Side-chain replacements in an antibody Fv modelled against endoribonuclease VapD

The target was the endoribonuclease VapD from Mycoplasmatota, possibly a single domain of it, with the sequence MYGLVFYLKKEILIREYGKGEANYKQAYEDVRDILRHYGFHWLSNSFYFSRSINNLLQITKALQHIKTIPWFKKSLVSLHVFKMEDLSNFTEYIIDEK

The starting antibody Fv, which served as the initial lead, was VH: QVQLVQSGAEVKKPGASVKVSCKASGYTFTDDNINWVRQAPGQGLEWMGLIILLFGDINYAQKLQGRVTMTTDTSTSTAYMELRSLRSDDTAVYYCARDFSPTREDYWGQGTLVTVSS VL: DIQMTQSPSSLSASVGDRVTITCKASQNVNDDLGWYQQKPGKAPKRLIYSASRLESGVPSRFSGSGSGTEFTLTISNLQPEDFATYYCQQDYDVPLTFGQGTKLEIK

Co-folded model of the target and the binder:
Amino acid sequence: MYGLVFYLKKEILIREYGKGEANYKQAYEDVRDILRHYGFHWLSNSFYFSRSINNLLQITKALQHIKTIPWFKKSLVSLHVFKMEDLSNFTEYIIDEK
Amino acid sequence: QVQLVQSGAEVKKPGASVKVSCKASGYTFTDDNINWVRQAPGQGLEWMGLIILLFGDINYAQKLQGRVTMTTDTSTSTAYMELRSLRSDDTAVYYCARDFSPTREDYWGQGTLVTVSS
Amino acid sequence: DIQMTQSPSSLSASVGDRVTITCKASQNVNDDLGWYQQKPGKAPKRLIYSASRLESGVPSRFSGSGSGTEFTLTISNLQPEDFATYYCQQDYDVPLTFGQGTKLEIK
């Protein structure tokens, strides 16, 4: 199971995406659509995971695709790919307990 | 002007090894994958393996596992495929090819004929 | 491993014809499918990527369709330079696999 996380600089993203300060959040939806194509599912913020990726081929395709997007490249602060053994959801545990 | 230029044709005896080179130019060598594909006379295309240079990851066709080694020299932008313990059914044209991915243009080397005969 | 099965293995057609070549994957490959053309003595050339997108410089008489497990290459208004062998290829998962090829011959 693989994860992918990135961080974009908002000021640069607004300028480079070119749809104005009110609409820059569409850039994150565009990236989400691209990553879903390669088998990455949104978890939270700019954190993505995949249970279906068995090797680095689809990760490489995703990275190559993202690299073609000028506004993403110019606003990118960091991007990491990592391998995970497990992903567990403790939301209900935290919420339900007194 | 992406180019993949392969080494010349070779004639080998059964049991020998062959090492085919593929020199890349016109792009950043370490950004893209390199595939090796072979084609026996009158036959279809057979994928042999790939190097994912971004991660230093290598995947071989299971049929060739143990007989094939794929390497790179990033200082010369050159990929290598070595096939050992050659048999007559290894006679084929060997191609290197850049990524088959949708964000990369399709480029193939010119092919290298390897003939294995006694 | 994902098996790619092409049909037909060969066909004969005349200039101006419309021909259809199909490719079936043994498992879902999403749209990670390419179509390649190969002429004798030459390296293959990709015509279609992502199942339906034309490579730059490829004539619009070539079209691809399908997703998942069934894919089609259609060549309309067949030209003399289109007589070649065609391969489908999946790049969804390793090992990458090609179809067995379809030889298109002039009638």
């Amino acid at each position: 199971m693989y994860g992918l996380v990135f961080y974009l600089k908002k000021e640069i993203l607004i300028r480079e995406y070119g749809k104005g300060e009110a609409n820059y959040k569409q850039a994150y939806e565009d990236v989400r659509d691209i990553l879903r194509h390669y088998g990455f599912h949104w978890l939270s913020n700019s954190f993505y995971f995949s249970r279906s990726i068995n090797n680095l081929l689809q990760i490489t395709k995703a990275l190559q695709h993202i690299k073609t997007i000028p506004w993403f490249k110019k606003s990118l602060v960091s991007l990491h790919v990592f391998k995970m053994e497990d992903l567990s959801n403790f939301t209900e545990y935290i919420i339900d307990e007194k | 002007q992406v180019q993949l230029v392969q080494s010349g044709a070779e004639v080998k005896k059964p049991g020998a090894s062959v090492k085919v080179s593929c020199k890349a130019s016109g792009y950043t060598f370490t950004d893209d994958n390199i595939n090796w594909v072979r084609q026996a006379p009158g036959q279809g295309l057979e994928w042999m393996g790939l190097i994912i240079l971004l991660f230093g990851d290598i995947n071989y066709a299971q049929k060739l596992q143990g007989r094939v080694t794929m390497t790179t020299d990033t200082s010369t932008s050159t990929a290598y495929m070595e096939l050992r313990s050659l048999r007559s059914d290894d006679t084929a044209v060997y191609y290197c090819a850049r990524d088959f991915s949708p964000t990369r243009e399709d480029y193939w080397g010119q092919g290298t004929l390897v003939t294995v005969s006694s | 491993d994902i098996q790619m099965t092409q049909s037909p293995s060969s066909l004969s057609a005349s200039v101006g014809d419309r021909v259809t070549i199909t490719c079936k994957a043994s498992q879902n490959v999403n749209d990670d499918l390419g179509w390649y053309q190969q002429k004798p003595g030459k390296a293959p050339k990709r015509l279609i990527y992502s199942a339906s997108r034309l490579e730059s410089g490829v004539p619009s008489r070539f079209s691809g369709s399908g997703s998942g497990t069934e894919f089609t290459l259609t060549i309309s208004n067949l030209q003399p330079e289109d007589f070649a062998t065609y391969y489908c290829q999946q790049d969804y998962d390793v090992p990458l696999t090609f179809g067995q090829g379809t030889k298109l011959e002039i009638k």

The site was mainly helical, comprising target R36 to Y38 and L56 to H65, with adjoining loop and strand residues. Numbering ran sequentially along each chain, without an antibody numbering scheme. All structures and effects were computed, not measured, and may not reflect real binding.

Trial 1 combined light-chain N30F, D31N and D32Q. N30 had no steady contact, D31 hydrogen-bonded to target H37, and D32 formed a hydrogen bond with target Q58 and a salt bridge with K61. Our calculations indicated that these replacements disfavored complex formation. No reliable binding geometry emerged, so contacts could not explain the loss.

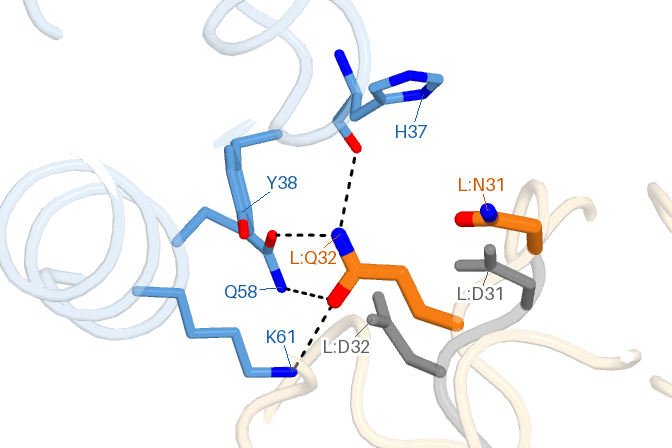
Light-chain D32Q and D31N with target H37, Y38, Q58 and K61, with old side chains gray, new ones orange and target residues blue. In every panel, a dashed line is a polar contact in that particular model; only those that persist from model to model count as bonds in the text.

Trial 2 made heavy-chain I52Q and T103A and light-chain D91E. I52 lay against target L56 and T60, T103 against target H65, and D91 held target K61 by a salt bridge and a backbone hydrogen bond. Set against the current lead, the variant's predicted binding was far inferior. Its placement was uncertain, but glutamine may have been too polar for L56, or glutamate too long for the K61 pairing.

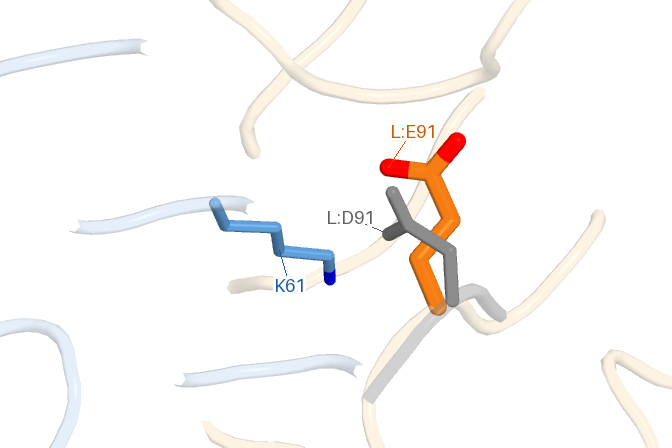
Light-chain D91E with target K61, the variant overlaid on the earlier design's pose.

Trial 3 introduced light-chain D32T, Y92W and V94T. D32 engaged target Q58 and K61, the Y92 backbone hydrogen-bonded to target Q58, and V94 rested on target N55. Following these replacements, the Fv was predicted to bind more weakly. Without a dependable model of the complex, the added bulk at 92 could not be distinguished from the other changes as a cause.

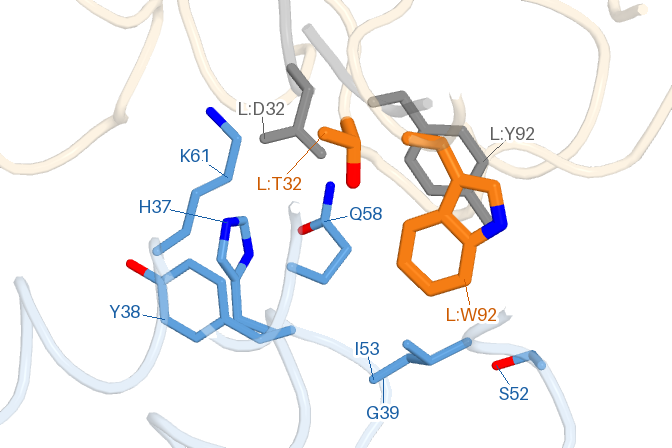
Light-chain Y92W and D32T with target H37, Y38, I53, Q58 and K61.

Trial 4 comprised light-chain D31G, V94I and L96W. D31 bonded to target H37, V94 contacted target N55, and L96 grazed target L57. The computed affinity came out far behind that of the current lead. The complex was poorly defined, although a tryptophan could plausibly have crowded the space beside L57.

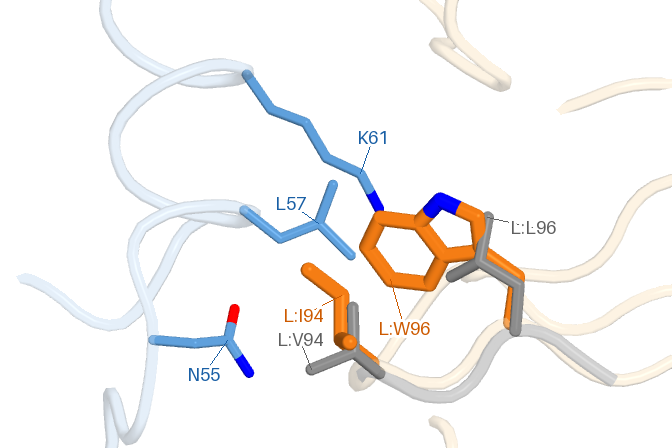
Light-chain V94I and L96W with target N55, L57 and K61, the variant overlaid on the earlier design's pose.

Trial 5 paired light-chain N30F and D32Q with V94L. N30 lacked a stable contact, D32 engaged target Q58 and K61, and V94 lay on target N55. Calculations indicated that this combination favored complex formation, and it became the current lead. Q32 hydrogen-bonded to both Q58 and K61, L94 packed against target L57, and F30 made no steady contact. Leucine probably offered a better hydrophobic match, but the contrast with trial 1 could reflect V94L, the retention of light-chain D31, or both.

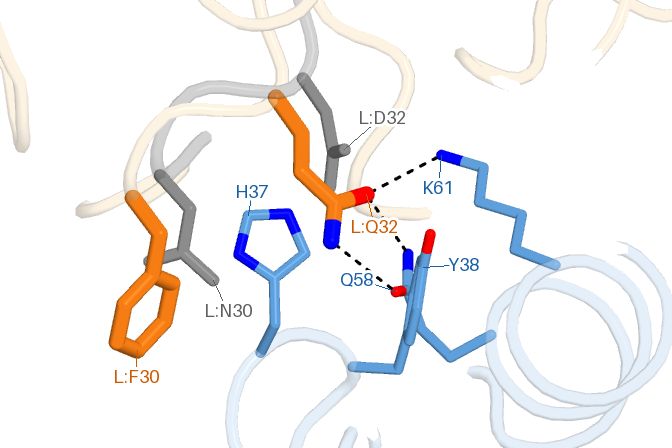
Light-chain D32Q and N30F with target H37, Y38, Q58 and K61.

Trial 6 made heavy-chain N33D and light-chain D31S and D91M. N33 brushed target L57 and T60, D31 bonded to target H37, and D91 paired with target K61. The variant's modelled binding was inferior to the current lead's. D33 only skimmed target T60 and Q64, S31 lost H37, and M91 made just a backbone hydrogen bond to target Q58. Hydrogen bonds from heavy-chain S101 to Q64 and light-chain Q32 to K61 also disappeared, suggesting that the polar network around K61 had loosened.

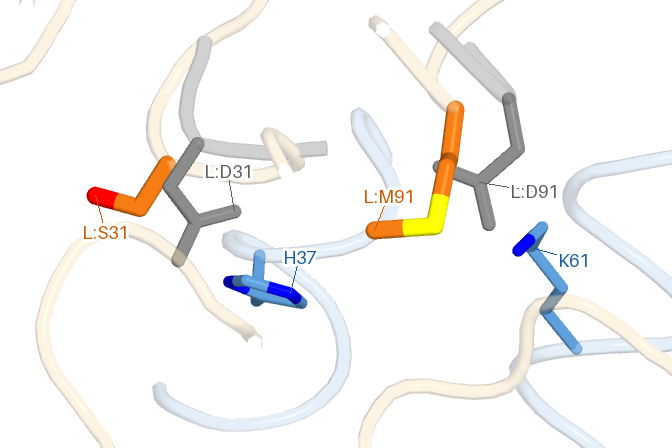
Light-chain D91M and D31S with target H37 and K61.

Trial 7 combined heavy-chain L54G and S101F with light-chain D93Y. L54 lightly touched target T60 and L63, S101 hydrogen-bonded to target Q64, and D93 lay at the edge of target I53 and L57. After these changes, predicted binding was much weaker. No trustworthy arrangement was obtained; an aromatic ring at 101 may have been too large to sit against the target helix.

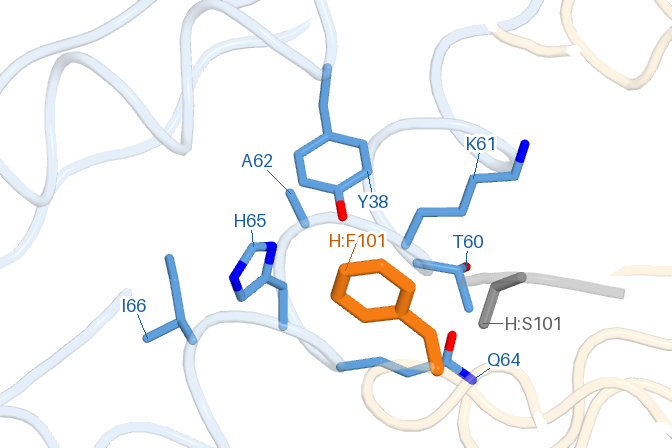
Heavy-chain S101F with target Y38, K61, Q64 and H65, the variant overlaid on the earlier design's pose.

Trial 8 introduced heavy-chain F55W and D57G and light-chain D91L. F55 covered target L56, I59, L63 and V81, D57 contacted target L56, and D91 paired with target K61. The expected affinity fell far behind the current lead's. The binding mode was unresolved, but leucine could not form the salt bridge, and tryptophan may have overfilled the hydrophobic patch.

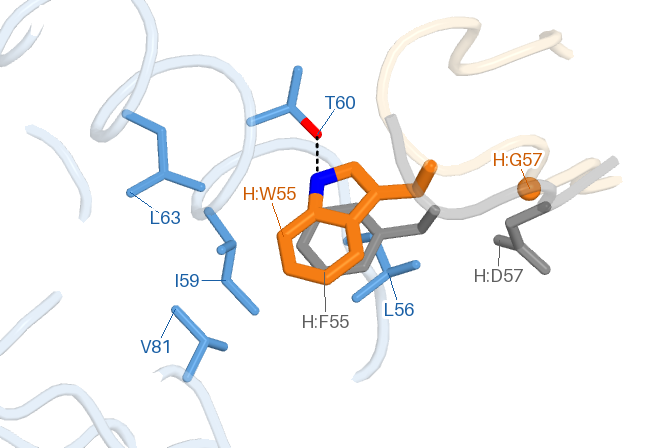
Heavy-chain F55W and D57G with target L56, I59, T60, L63 and V81.

Trial 9 comprised heavy-chain D57L and light-chain D91L and L94G. These positions contacted target L56, K61 and L57, respectively. Our calculations indicated that the set strongly disfavored complex formation. The Fv could not be placed with confidence. Any hydrophobic gain beside L56 was presumably outweighed by removing the acid at 91 or the side chain at 94.

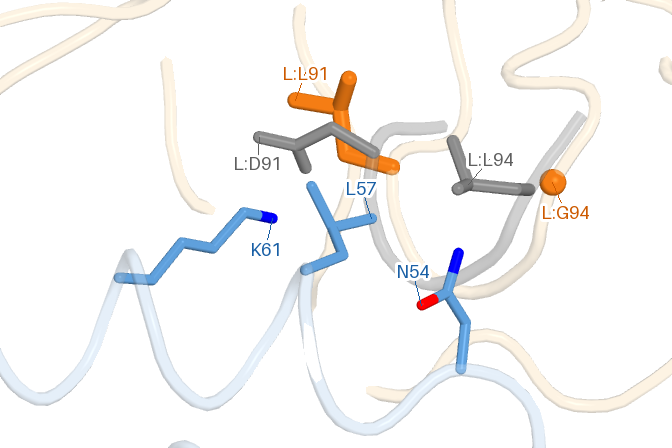
Light-chain D91L and L94G with target N54, L57 and K61, the variant overlaid on the earlier design's pose.

Trial 10 made heavy-chain I52V and light-chain D91S and L94M. I52 packed against target L56 and T60, D91 held target K61, and L94 met target L57. Compared with the current lead, predicted binding was greatly inferior, with no well-defined complex. The aliphatic replacements were conservative, which cast suspicion on the lost charge at 91 without isolating it.

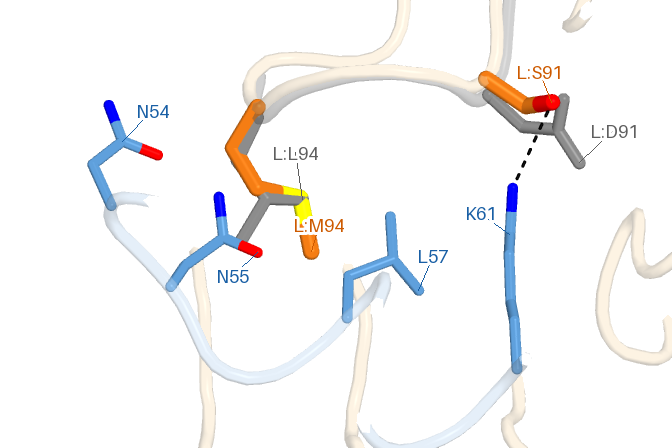
Light-chain D91S and L94M with target N54, N55, L57 and K61.

Trial 11 combined heavy-chain D106E with the light-chain reversions Q32D and L94V. D106 had no regular contact, Q32 hydrogen-bonded to target Q58 and K61, and L94 lay against target L57. Following these replacements, the Fv was expected to bind more weakly. D32 regained its salt bridge to K61, V94 only grazed target N55 and L57, and E106 stayed out of steady contact. The restored ion pair apparently did not offset the other changes, such as the looser packing at 94.

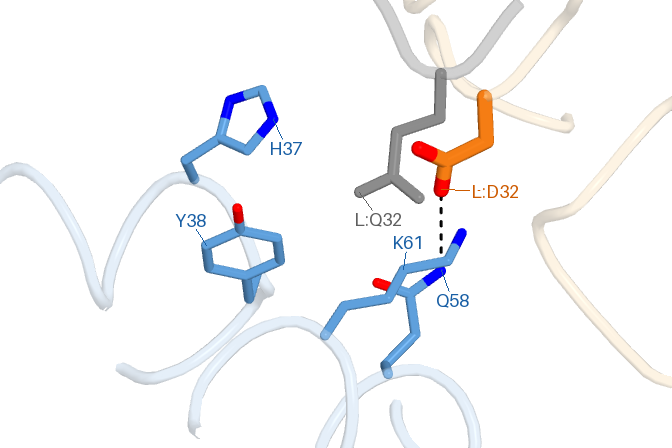
Light-chain Q32D with target H37, Y38, Q58 and K61.

Trial 12 introduced heavy-chain D31R and light-chain D31Y and D91L. Heavy-chain D31 formed a salt bridge with target K67 and a backbone hydrogen bond with Q64, while light-chain D31 and D91 engaged target H37 and K61. The modelled affinity came out well behind the current lead's. No credible geometry resulted, but removing acids and adding arginine probably suited this lysine-bearing surface poorly.

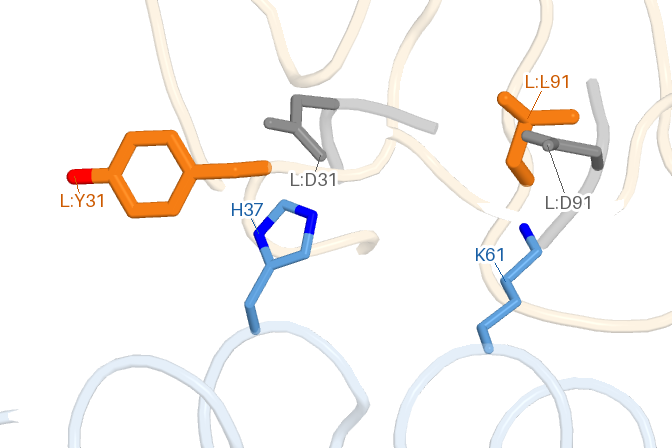
Light-chain D91L and D31Y with target H37 and K61.

Trial 13 made heavy-chain N33L and light-chain D93N. N33 had only marginal contact with target L57 and T60, as did D93 with target I53 and L57. Calculations indicated that the pair favored complex formation, and both were carried into the current lead. L33 packed against T60, N93 hydrogen-bonded to target N55, and heavy-chain L54 settled against target L63. Leucine likely extended the nonpolar interface and the neutral amide likely suited the target loop, though their contributions were not separated.

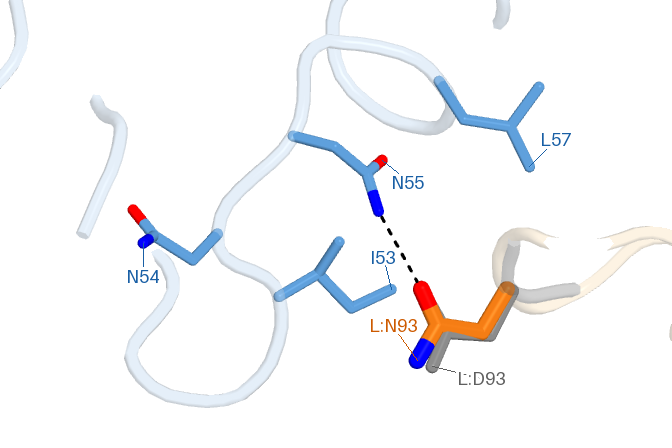
Light-chain D93N with target I53, N54, N55 and L57.

Trial 14 comprised heavy-chain L33W and light-chain D91N and Y92V. L33 contacted target T60, and D91 bonded to target Q58 and K61. Y92 lay on target I53 and hydrogen-bonded to S52 and, through its backbone, Q58. Against the current lead, computed binding was far inferior, and the orientation was uncertain. Crowding at 33, neutralizing 91 or losing the phenol at 92 could each have been responsible.

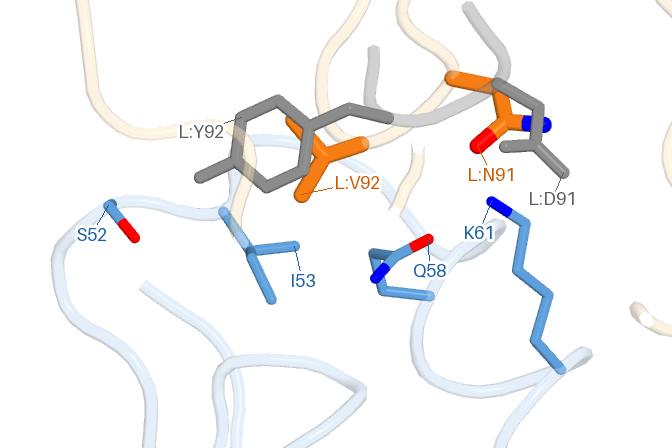
Light-chain Y92V and D91N with target S52, I53, Q58 and K61.

Trial 15 combined heavy-chain S101P with light-chain D31N and R53K. S101 contacted target K61 and hydrogen-bonded to Q64, D31 hydrogen-bonded to target H37, and R53 had no lasting contact. With these replacements, the Fv was predicted to bind more strongly and became the current lead. P101 and N31 packed against Q64 and H37 instead of hydrogen bonding, and K53 still made no steady contact. Heavy-chain L33 gained packing with target L57 and K61, and heavy-chain L50 with L57, while heavy-chain L54, D99 and T103 lost contacts with target L63, Q64 and H65, respectively. Proline may have stiffened the loop and reseated the heavy chain, but was not tested alone.

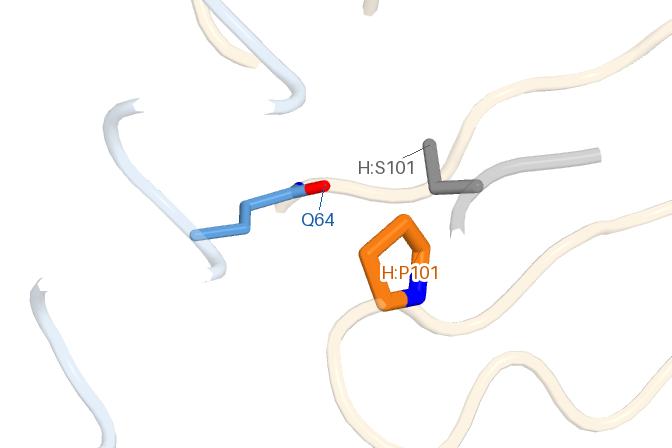
Heavy-chain S101P with target Q64, the old binder overlaid on the new pose.

Trial 16 made heavy-chain I52F and light-chain Y92H and L94A. I52 contacted target L56, L57 and T60, and Y92 lay against target G39, I53 and Q58, bonding to S52 and Q58. L94 touched target N55 and bonded through its backbone to N54. The predicted affinity came out far behind the current lead's. No convincing complex formed in the model; extra bulk at 52 or reduced coverage at 92 and 94 may have spoiled the fit.

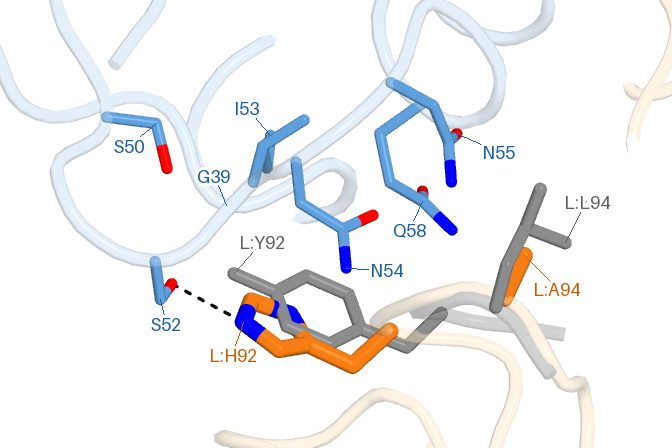
Light-chain Y92H and L94A with target G39, S52, I53, N54, N55 and Q58.

The best design was that of trial 15, carrying heavy-chain N33L and S101P and light-chain N30F, D31N, D32Q, R53K, D93N and V94L. Its predicted binding far exceeded that of the starting Fv, although confidence in the interface was only moderate. Its sequence was VH: QVQLVQSGAEVKKPGASVKVSCKASGYTFTDDLINWVRQAPGQGLEWMGLIILLFGDINYAQKLQGRVTMTTDTSTSTAYMELRSLRSDDTAVYYCARDFPPTREDYWGQGTLVTVSS VL: DIQMTQSPSSLSASVGDRVTITCKASQNVFNQLGWYQQKPGKAPKRLIYSASKLESGVPSRFSGSGSGTEFTLTISNLQPEDFATYYCQQDYNLPLTFGQGTKLEIK

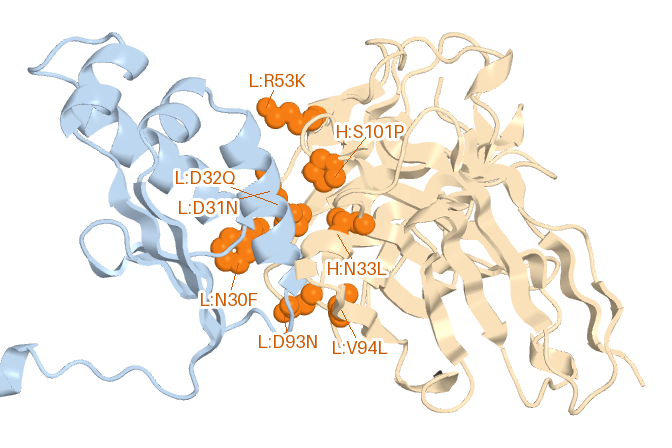
The final complex, with the target pale blue, the binder pale orange and side chains differing from the start as orange spheres.

Overall, the predictions favored nonpolar side chains over target L56, L57, I59, T60 and L63, supplied by heavy-chain L33, L50, I52, L54 and F55, with compact P101 against target Q64. At target K61 they favored a short acid, light-chain D91, beside a neutral amide, light-chain Q32. The target loop from S52 to N55 was best matched by light-chain Y92, N93 and L94, which provided a phenol, an amide and an aliphatic side chain. Every variant that replaced light-chain D91 or Y92 or heavy-chain I52, introduced tryptophan, or shortened light-chain L94 was predicted to bind less well. Because replacements always came in groups, these patterns suggested changes to avoid without establishing the cost of any one.